This site poses a problem of mixed chemistry. Arginines, a lysine and aspartates lie among nonpolar side chains and stretches of exposed backbone, so a binder has to cover greasy surface while accommodating charges of both signs. The target is a ubiquitin-like protease family profile domain-containing protein from Agaricomycetes, possibly a single domain of it, and the binder is a 63-residue miniprotein. All structures and binding effects here are inferred by computation, not observed.

Target sequence: MSALLSQFTNPKYPIVVVQYKRDDYGVGSEQHLHWALIIITKGNSGPCFQAVDRIYRDRPRKQWSAPYMEVNIESTRKCLGGVQVGTVKHRDLDIVKAMLKGYAPVSKFEAWNCRDYVFEMIELLKPGGYIRRDLAPGRMVGIDDLLPDLRLASRNTQGSLEDGRLRAYIKYYYN

Starting design: MDAVDELIDRLENGESVPSEEVRRVLEVDDLPPIVVLVNPEEGYEYDFFLKGDRYYLVDKKEL

Folding the sequences together gives this model.
Amino acid sequence: MSALLSQFTNPKYPIVVVQYKRDDYGVGSEQHLHWALIIITKGNSGPCFQAVDRIYRDRPRKQWSAPYMEVNIESTRKCLGGVQVGTVKHRDLDIVKAMLKGYAPVSKFEAWNCRDYVFEMIELLKPGGYIRRDLAPGRMVGIDDLLPDLRLASRNTQGSLEDGRLRAYIKYYYN
Amino acid sequence: MDAVDELIDRLENGESVPSEEVRRVLEVDDLPPIVVLVNPEEGYEYDFFLKGDRYYLVDKKEL
């Protein structure tokens, strides 16, 4: 295969923070929603990484799990869209997936939650150049860096749901 | 058979379960789109995924 042809076989995939409604939280409460990181590789689908509490049948225990699965973000009406935080080229996809799959969700303080896991994954990806350079340059990403875009995404997604369209709004950033 | 055992059995047999019922059976106020249920006595972990407003079993793993 010529070097020129291989350049066109290495597409870019957006790395997106997506958010999901909770029973008590929706549009306007984005800082309280369930957040996940997804690499969109096909349509609105791709590898999804998130922290969830394990539920133990025998008694309450608090332990985080990071289940891995391929997700279509439009498979449920609970998805309120999201924001692009980075990009990965096809040749690096398996490397980035392995980095994220190997990152254990460890509670670091009492109120640590799924959104903290997302911030940690973003920071894990920064050294490899996968995260937008304008996203919290020189410091750890925090809630205020994403919240304006997440609020826009949730309002637009809810509008689409109310109009009978199952469309998850993603705020994309061009490089 | 208790309600949690019945829930697992229904999901293992390919039946989907309304999210409201899963919350009630598991006695939790709020569930994310993916639920990780652990049964230590049986030695299994079950992953449920929300499609629409119903949960489906998507993985069963040995502990």

Each mutant is built on the running best and compared with it. Substitutions always refer to the binder.

## Mutant 1: D5Y and V36M

This pair is predicted to bind much more weakly. Binder Asp5, in the first helix, forms a salt bridge with target Arg57, while Val36, in the first strand, rests on target Val52, Arg54, Ser65 and Pro67. The mutant cannot be placed reliably. Lost charge or a crowded methionine could be responsible.

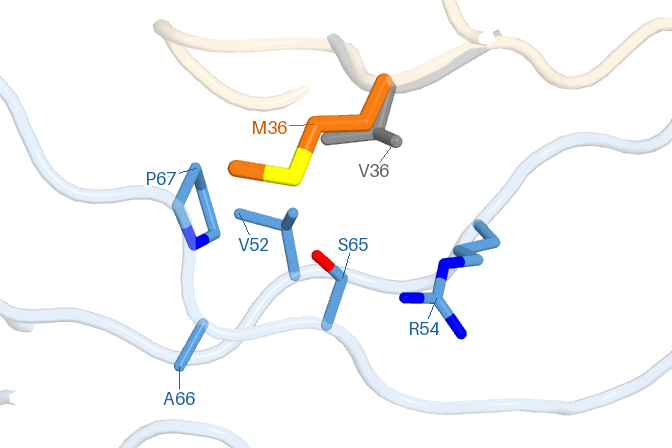
V36M overlaid on the earlier pose near Val52, Arg54, Ser65 and Pro67, with the old side chain gray, the new one orange and target residues blue. Throughout, dashed lines are the polar contacts of just the one model drawn; the text follows the consensus of the predictions, so the two can differ.

## Mutant 2: D30R

D30R is predicted to bind more weakly. The binder's loop aspartate pairs with target Arg22 and hydrogen-bonds to the backbone of target Asp23. The new pose is uncertain, but arginine plausibly gives up both interactions and faces a like charge.

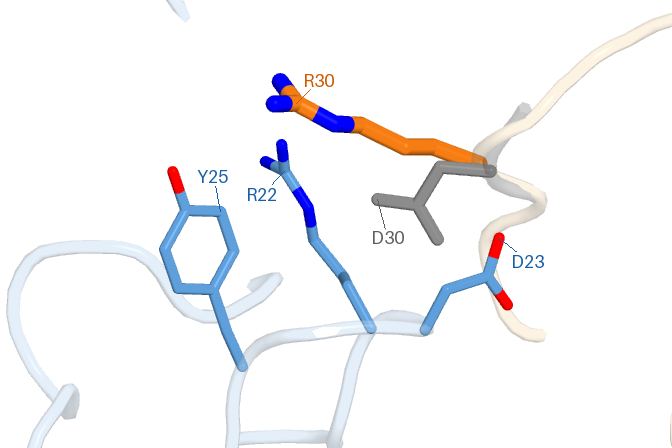
D30R beside target Arg22, Asp23 and Tyr25.

## Mutant 3: V4L and V36E

Much weaker binding is predicted, with no dependable pose. Binder Val4 originally leans on target Arg57, and leucine enlarges it. Glutamate at 36 would bring a charge against target Val52 and Pro67, which seems costly despite Arg54 nearby, though neither substitution is tested alone.

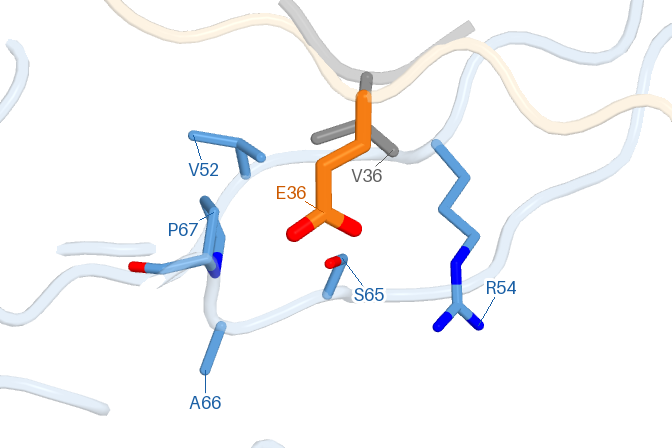
V36E overlaid on the earlier pose near target Val52, Arg54, Ser65 and Pro67.

## Mutant 4: E45Y

The tyrosine variant is predicted to bind more weakly. Glu45, in the binder's second strand, forms a salt bridge with target Arg54, whereas Tyr45 finds no lasting partner. Binder Pro33 also leaves target His34, and Val36 leaves Arg54, so the cost may extend beyond the ion pair.

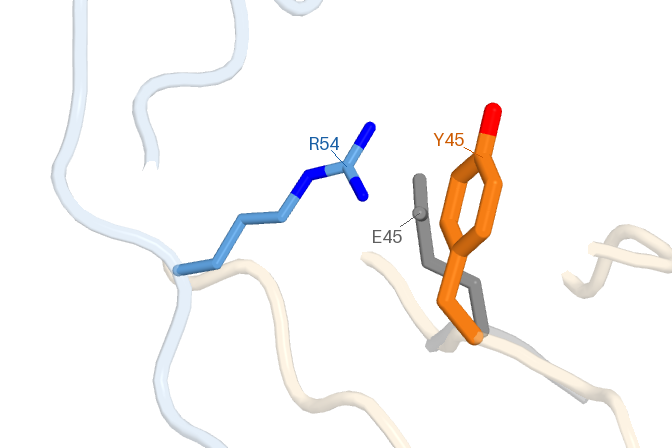
E45Y beside target Arg54.

## Mutant 5: P33A and F49Y

Together these are predicted to weaken binding. The binder's loop Pro33 sits against target Tyr20 and His34, and its second-strand Phe49 covers target Met69 and Val71. Alanine would offer the aromatic rings less surface and loosen the loop, but without a trustworthy pose this remains conjecture.

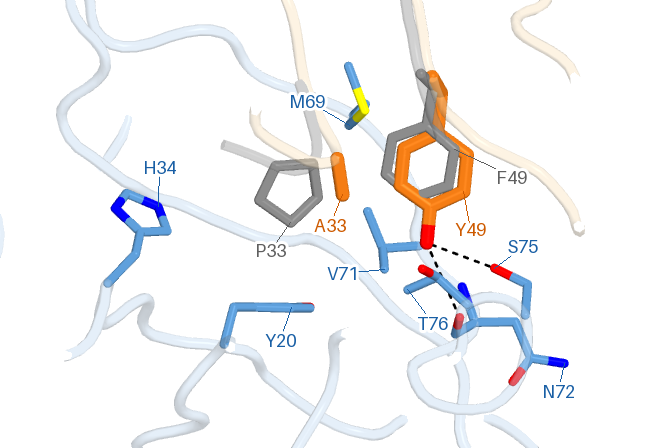
P33A and F49Y with target Tyr20, His34, Met69 and Val71.

## Mutant 6: D30K and V38N

This mutant is predicted to bind far more weakly, and its placement is unresolved. Lysine reverses the charge facing target Arg22. Binder Val38 lies against target Arg54 and Tyr56 while pairing its backbone with Ile55 and Arg57; asparagine is more polar and less suited to a strand. Either could contribute.

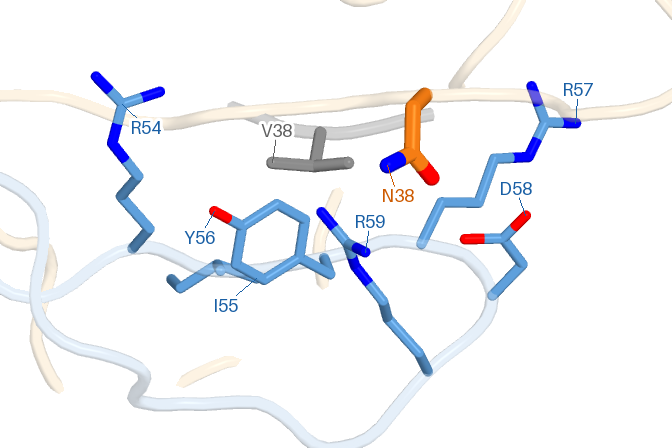
V38N near target Arg54, Ile55, Tyr56 and Arg57.

## Mutant 7: R23S and V38I

The pair is predicted to bind much more tightly and becomes the running best. Arg23, in the binder's second helix, pairs with target Asp23 but also approaches target Lys78; serine drops both the attraction and the repulsion. Ile38 keeps valine's partners and backbone bonds, with more nonpolar surface.

Elsewhere, binder Val28 reaches target Ile55, and the backbone of binder Asp30 bonds to target Asp23. Several contacts disappear, including binder Glu45's bridge to target Arg54, which therefore looks dispensable here. Better packing and relieved repulsion are both plausible, and cannot be separated.

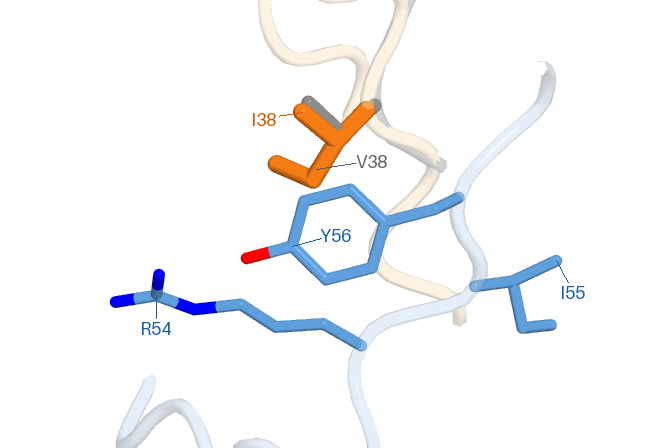
V38I against target Arg54, Ile55 and Tyr56.

## Mutant 8: D30E and L31N

Predicted binding is far weaker. Binder Glu30 keeps its charge and gains a hydrogen bond to target His34, yet loses the Arg22 salt bridge and the bonds to target Asp23. The neighboring Leu31 only grazes target Ile55 and Lys78, whereas Asn31 bonds to target Asp23 and the Lys21 backbone. These new bonds apparently fail to compensate, suggesting that aspartate's shorter reach matters.

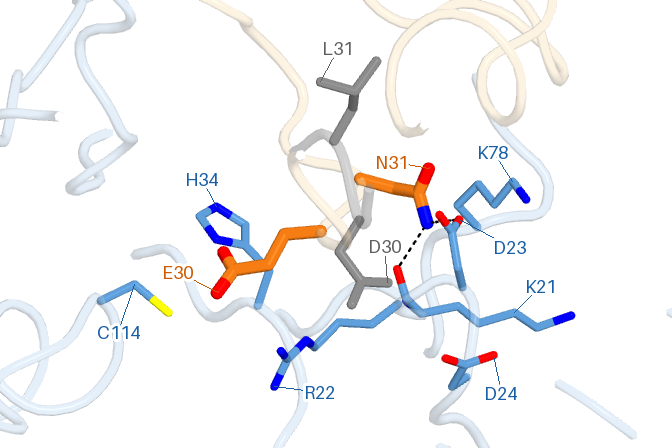
D30E and L31N among target Lys21, Arg22, Asp23, His34 and Lys78.

## Mutant 9: N39D

N39D is predicted to bind more tightly and is carried forward. Asn39, in the binder's first strand, already lies against target Arg57. Aspartate keeps that contact and adds a salt bridge. With shape nearly unchanged, charge is the likely source of the gain.

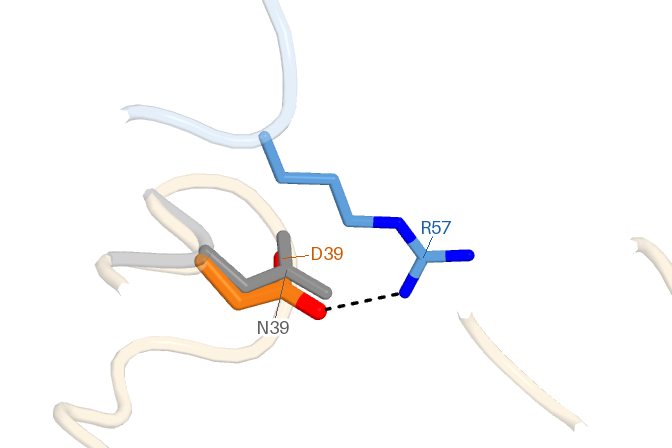
N39D beside target Arg57.

## Mutant 10: D39P and P40A

These substitutions are predicted to weaken binding greatly. Binder Pro39 loses the salt bridge and scarcely meets target Arg57, while Ala40 gives up proline's contact with target Asp58. Binder Ile38 also loses its backbone bond to Arg57, suggesting that the end of the strand comes loose.

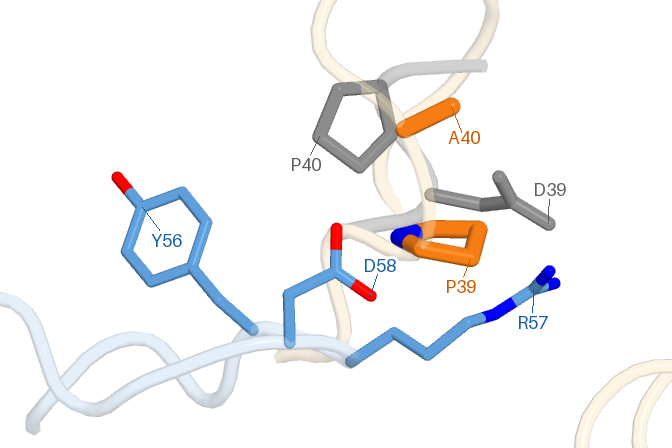
D39P and P40A near target Tyr56, Arg57 and Asp58.

## Mutant 11: D5N and D30Q

With both acids turned into amides, the binder is predicted to bind much more weakly. Its Asn5 and Gln30 still hydrogen-bond to target Arg57 and Arg22, respectively, but the salt bridges are gone, as are position 30's bonds to target Asp23. Neutral hydrogen bonds seem a poor replacement at one or both sites.

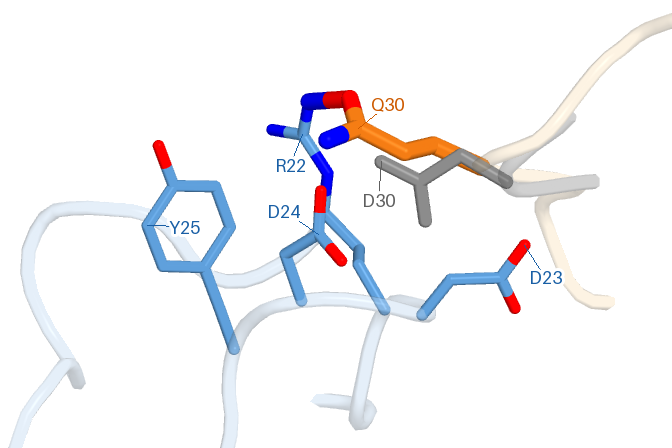
D30Q beside target Arg22 and Asp23.

## Mutant 12: P32Y and I38D

A large drop in binding strength is predicted. Binder Tyr32 keeps the loop proline's contact with target Val52, adds His34 and hydrogen-bonds to Asp53. Binder Asp38 retains the backbone pairing and forms a salt bridge with target Arg54, as Glu45 does again. The added contacts do not explain the result; partly burying an acid or losing proline's rigidity may outweigh them.

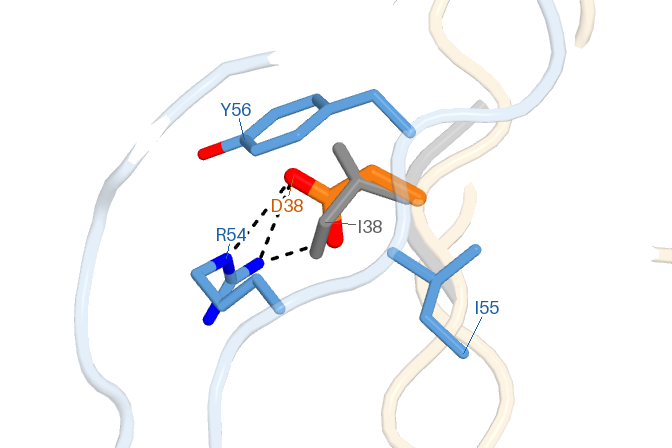
I38D against target Arg54, Ile55 and Tyr56.

## Mutant 13: I34A and F49Y

This combination is predicted to bind more tightly and becomes the running best. In the binder's first strand, Ala34 keeps isoleucine's contacts with target Gln50 and Met69 but releases Pro67. Binder Tyr49 covers target Met69 and Val71 as phenylalanine does. Binder Pro32 regains target His34, and Asp29 no longer sits near the like charge of target Asp23.

The smaller residue may let the binder settle better, though neither substitution can be credited alone. F49Y also appears in mutant 5, so that predicted loss may owe more to P33A.

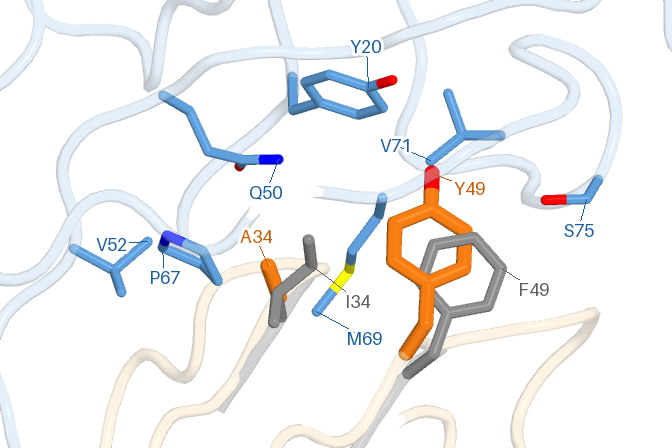
I34A and F49Y near target Gln50, Pro67, Met69 and Val71.

## Mutant 14: L31F and D39N

The double mutant is predicted to bind far more weakly. Binder Phe31 lies against target Lys78, but leucine's backbone hydrogen bond to that residue is gone. Asn39 loses the bridge to target Arg57, undoing mutant 9. Binder Tyr49 gains hydrogen bonds to target Asn72 and Ser75, but Pro32 leaves target His34 and Val52, so loop displacement may compound the lost charge.

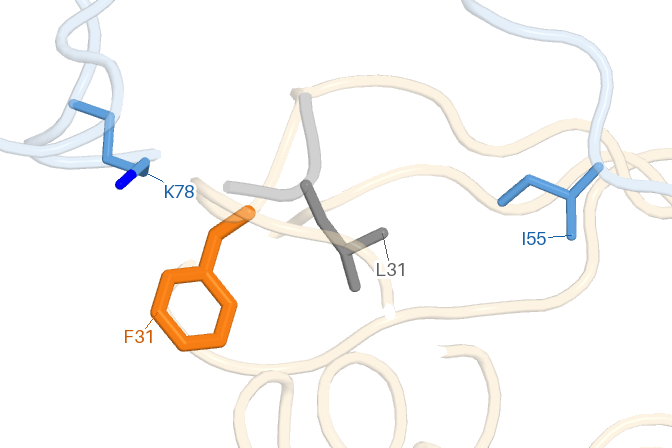
L31F near target Ile55 and Lys78.

## Mutant 15: D39Y

Tyrosine here is predicted to bind more weakly than aspartate. It still lies against target Arg57 but cannot form a salt bridge. This single substitution again suggests that the arginine favors a negative partner over contact alone.

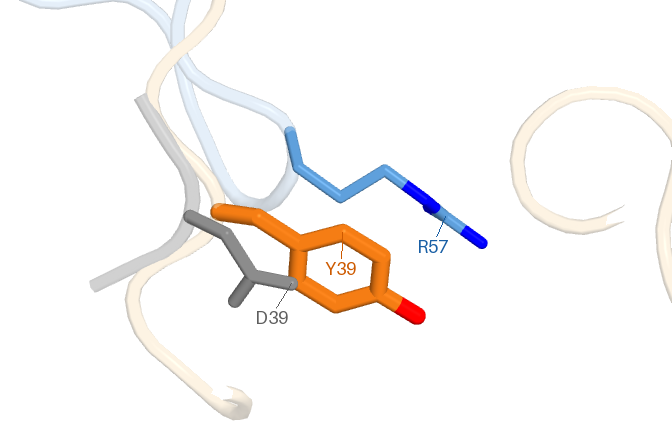
D39Y beside target Arg57.

## Mutant 16: V36S and L37P

Much weaker binding is predicted, and no reliable pose emerges. Serine shrinks binder Val36's nonpolar surface against target Val52 and Pro67. Proline replaces binder Leu37, which rests on target Ile55 and Arg57, and probably distorts the strand between its backbone-bonded neighbors.

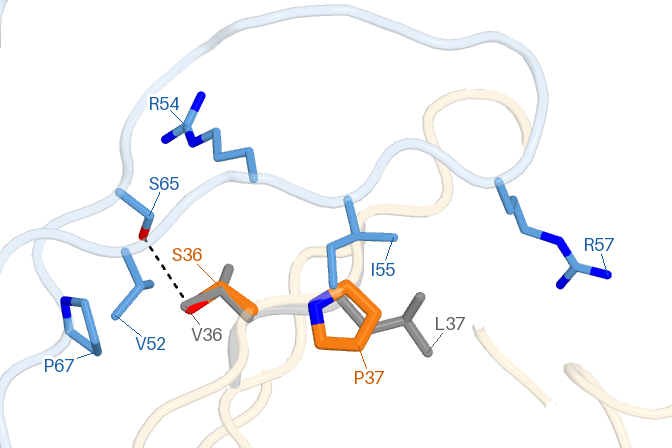
V36S and L37P near target Val52, Ile55, Arg57 and Pro67.

## What the predictions favor

The best design overall is mutant 13, carrying R23S, I34A, V38I, N39D and F49Y. It has a confidently modelled interface and is predicted to bind much more tightly than the starting design.

Final design: MDAVDELIDRLENGESVPSEEVSRVLEVDDLPPAVVLIDPEEGYEYDFYLKGDRYYLVDKKEL

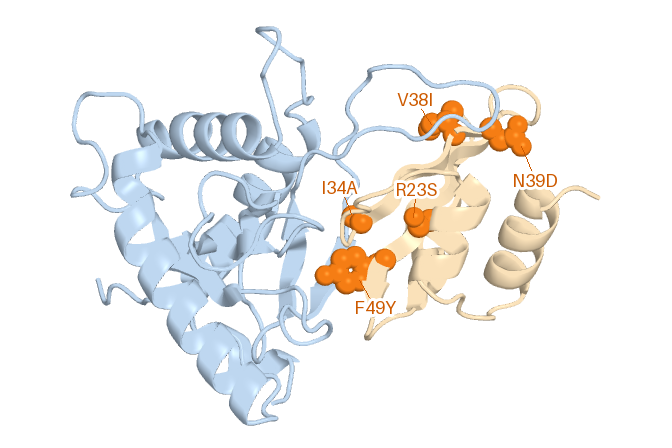
The final complex, with the target pale blue, the binder pale orange and side chains that differ from the start as orange spheres.

The predictions favor a binder strand that pairs its backbone with target Ile55 and Arg57, carrying nonpolar side chains at 36 to 38, with β-branched residues at 36 and 38. Around that strand, they favor aspartates facing arginines: binder Asp30 at target Arg22, and binder Asp39, joined by Asp2 and Asp5, at target Arg57. The evidence from single substitutions is clearest at 30 and 39.

The favored design also sets Pro32 and Pro33 against target His34, and a small residue at 34 and an aromatic ring at 49 against target Met69. Binder Leu50 rests on target Thr76 and Lys78, although that position is untested.

The predictions discourage replacing Asp30 or Asp39, and, on evidence from paired substitutions, putting polar residues at 36 or 38, a longer side chain at 36, or proline in the pairing strand. Extra hydrogen bonds and salt bridges do not by themselves ensure tighter predicted binding.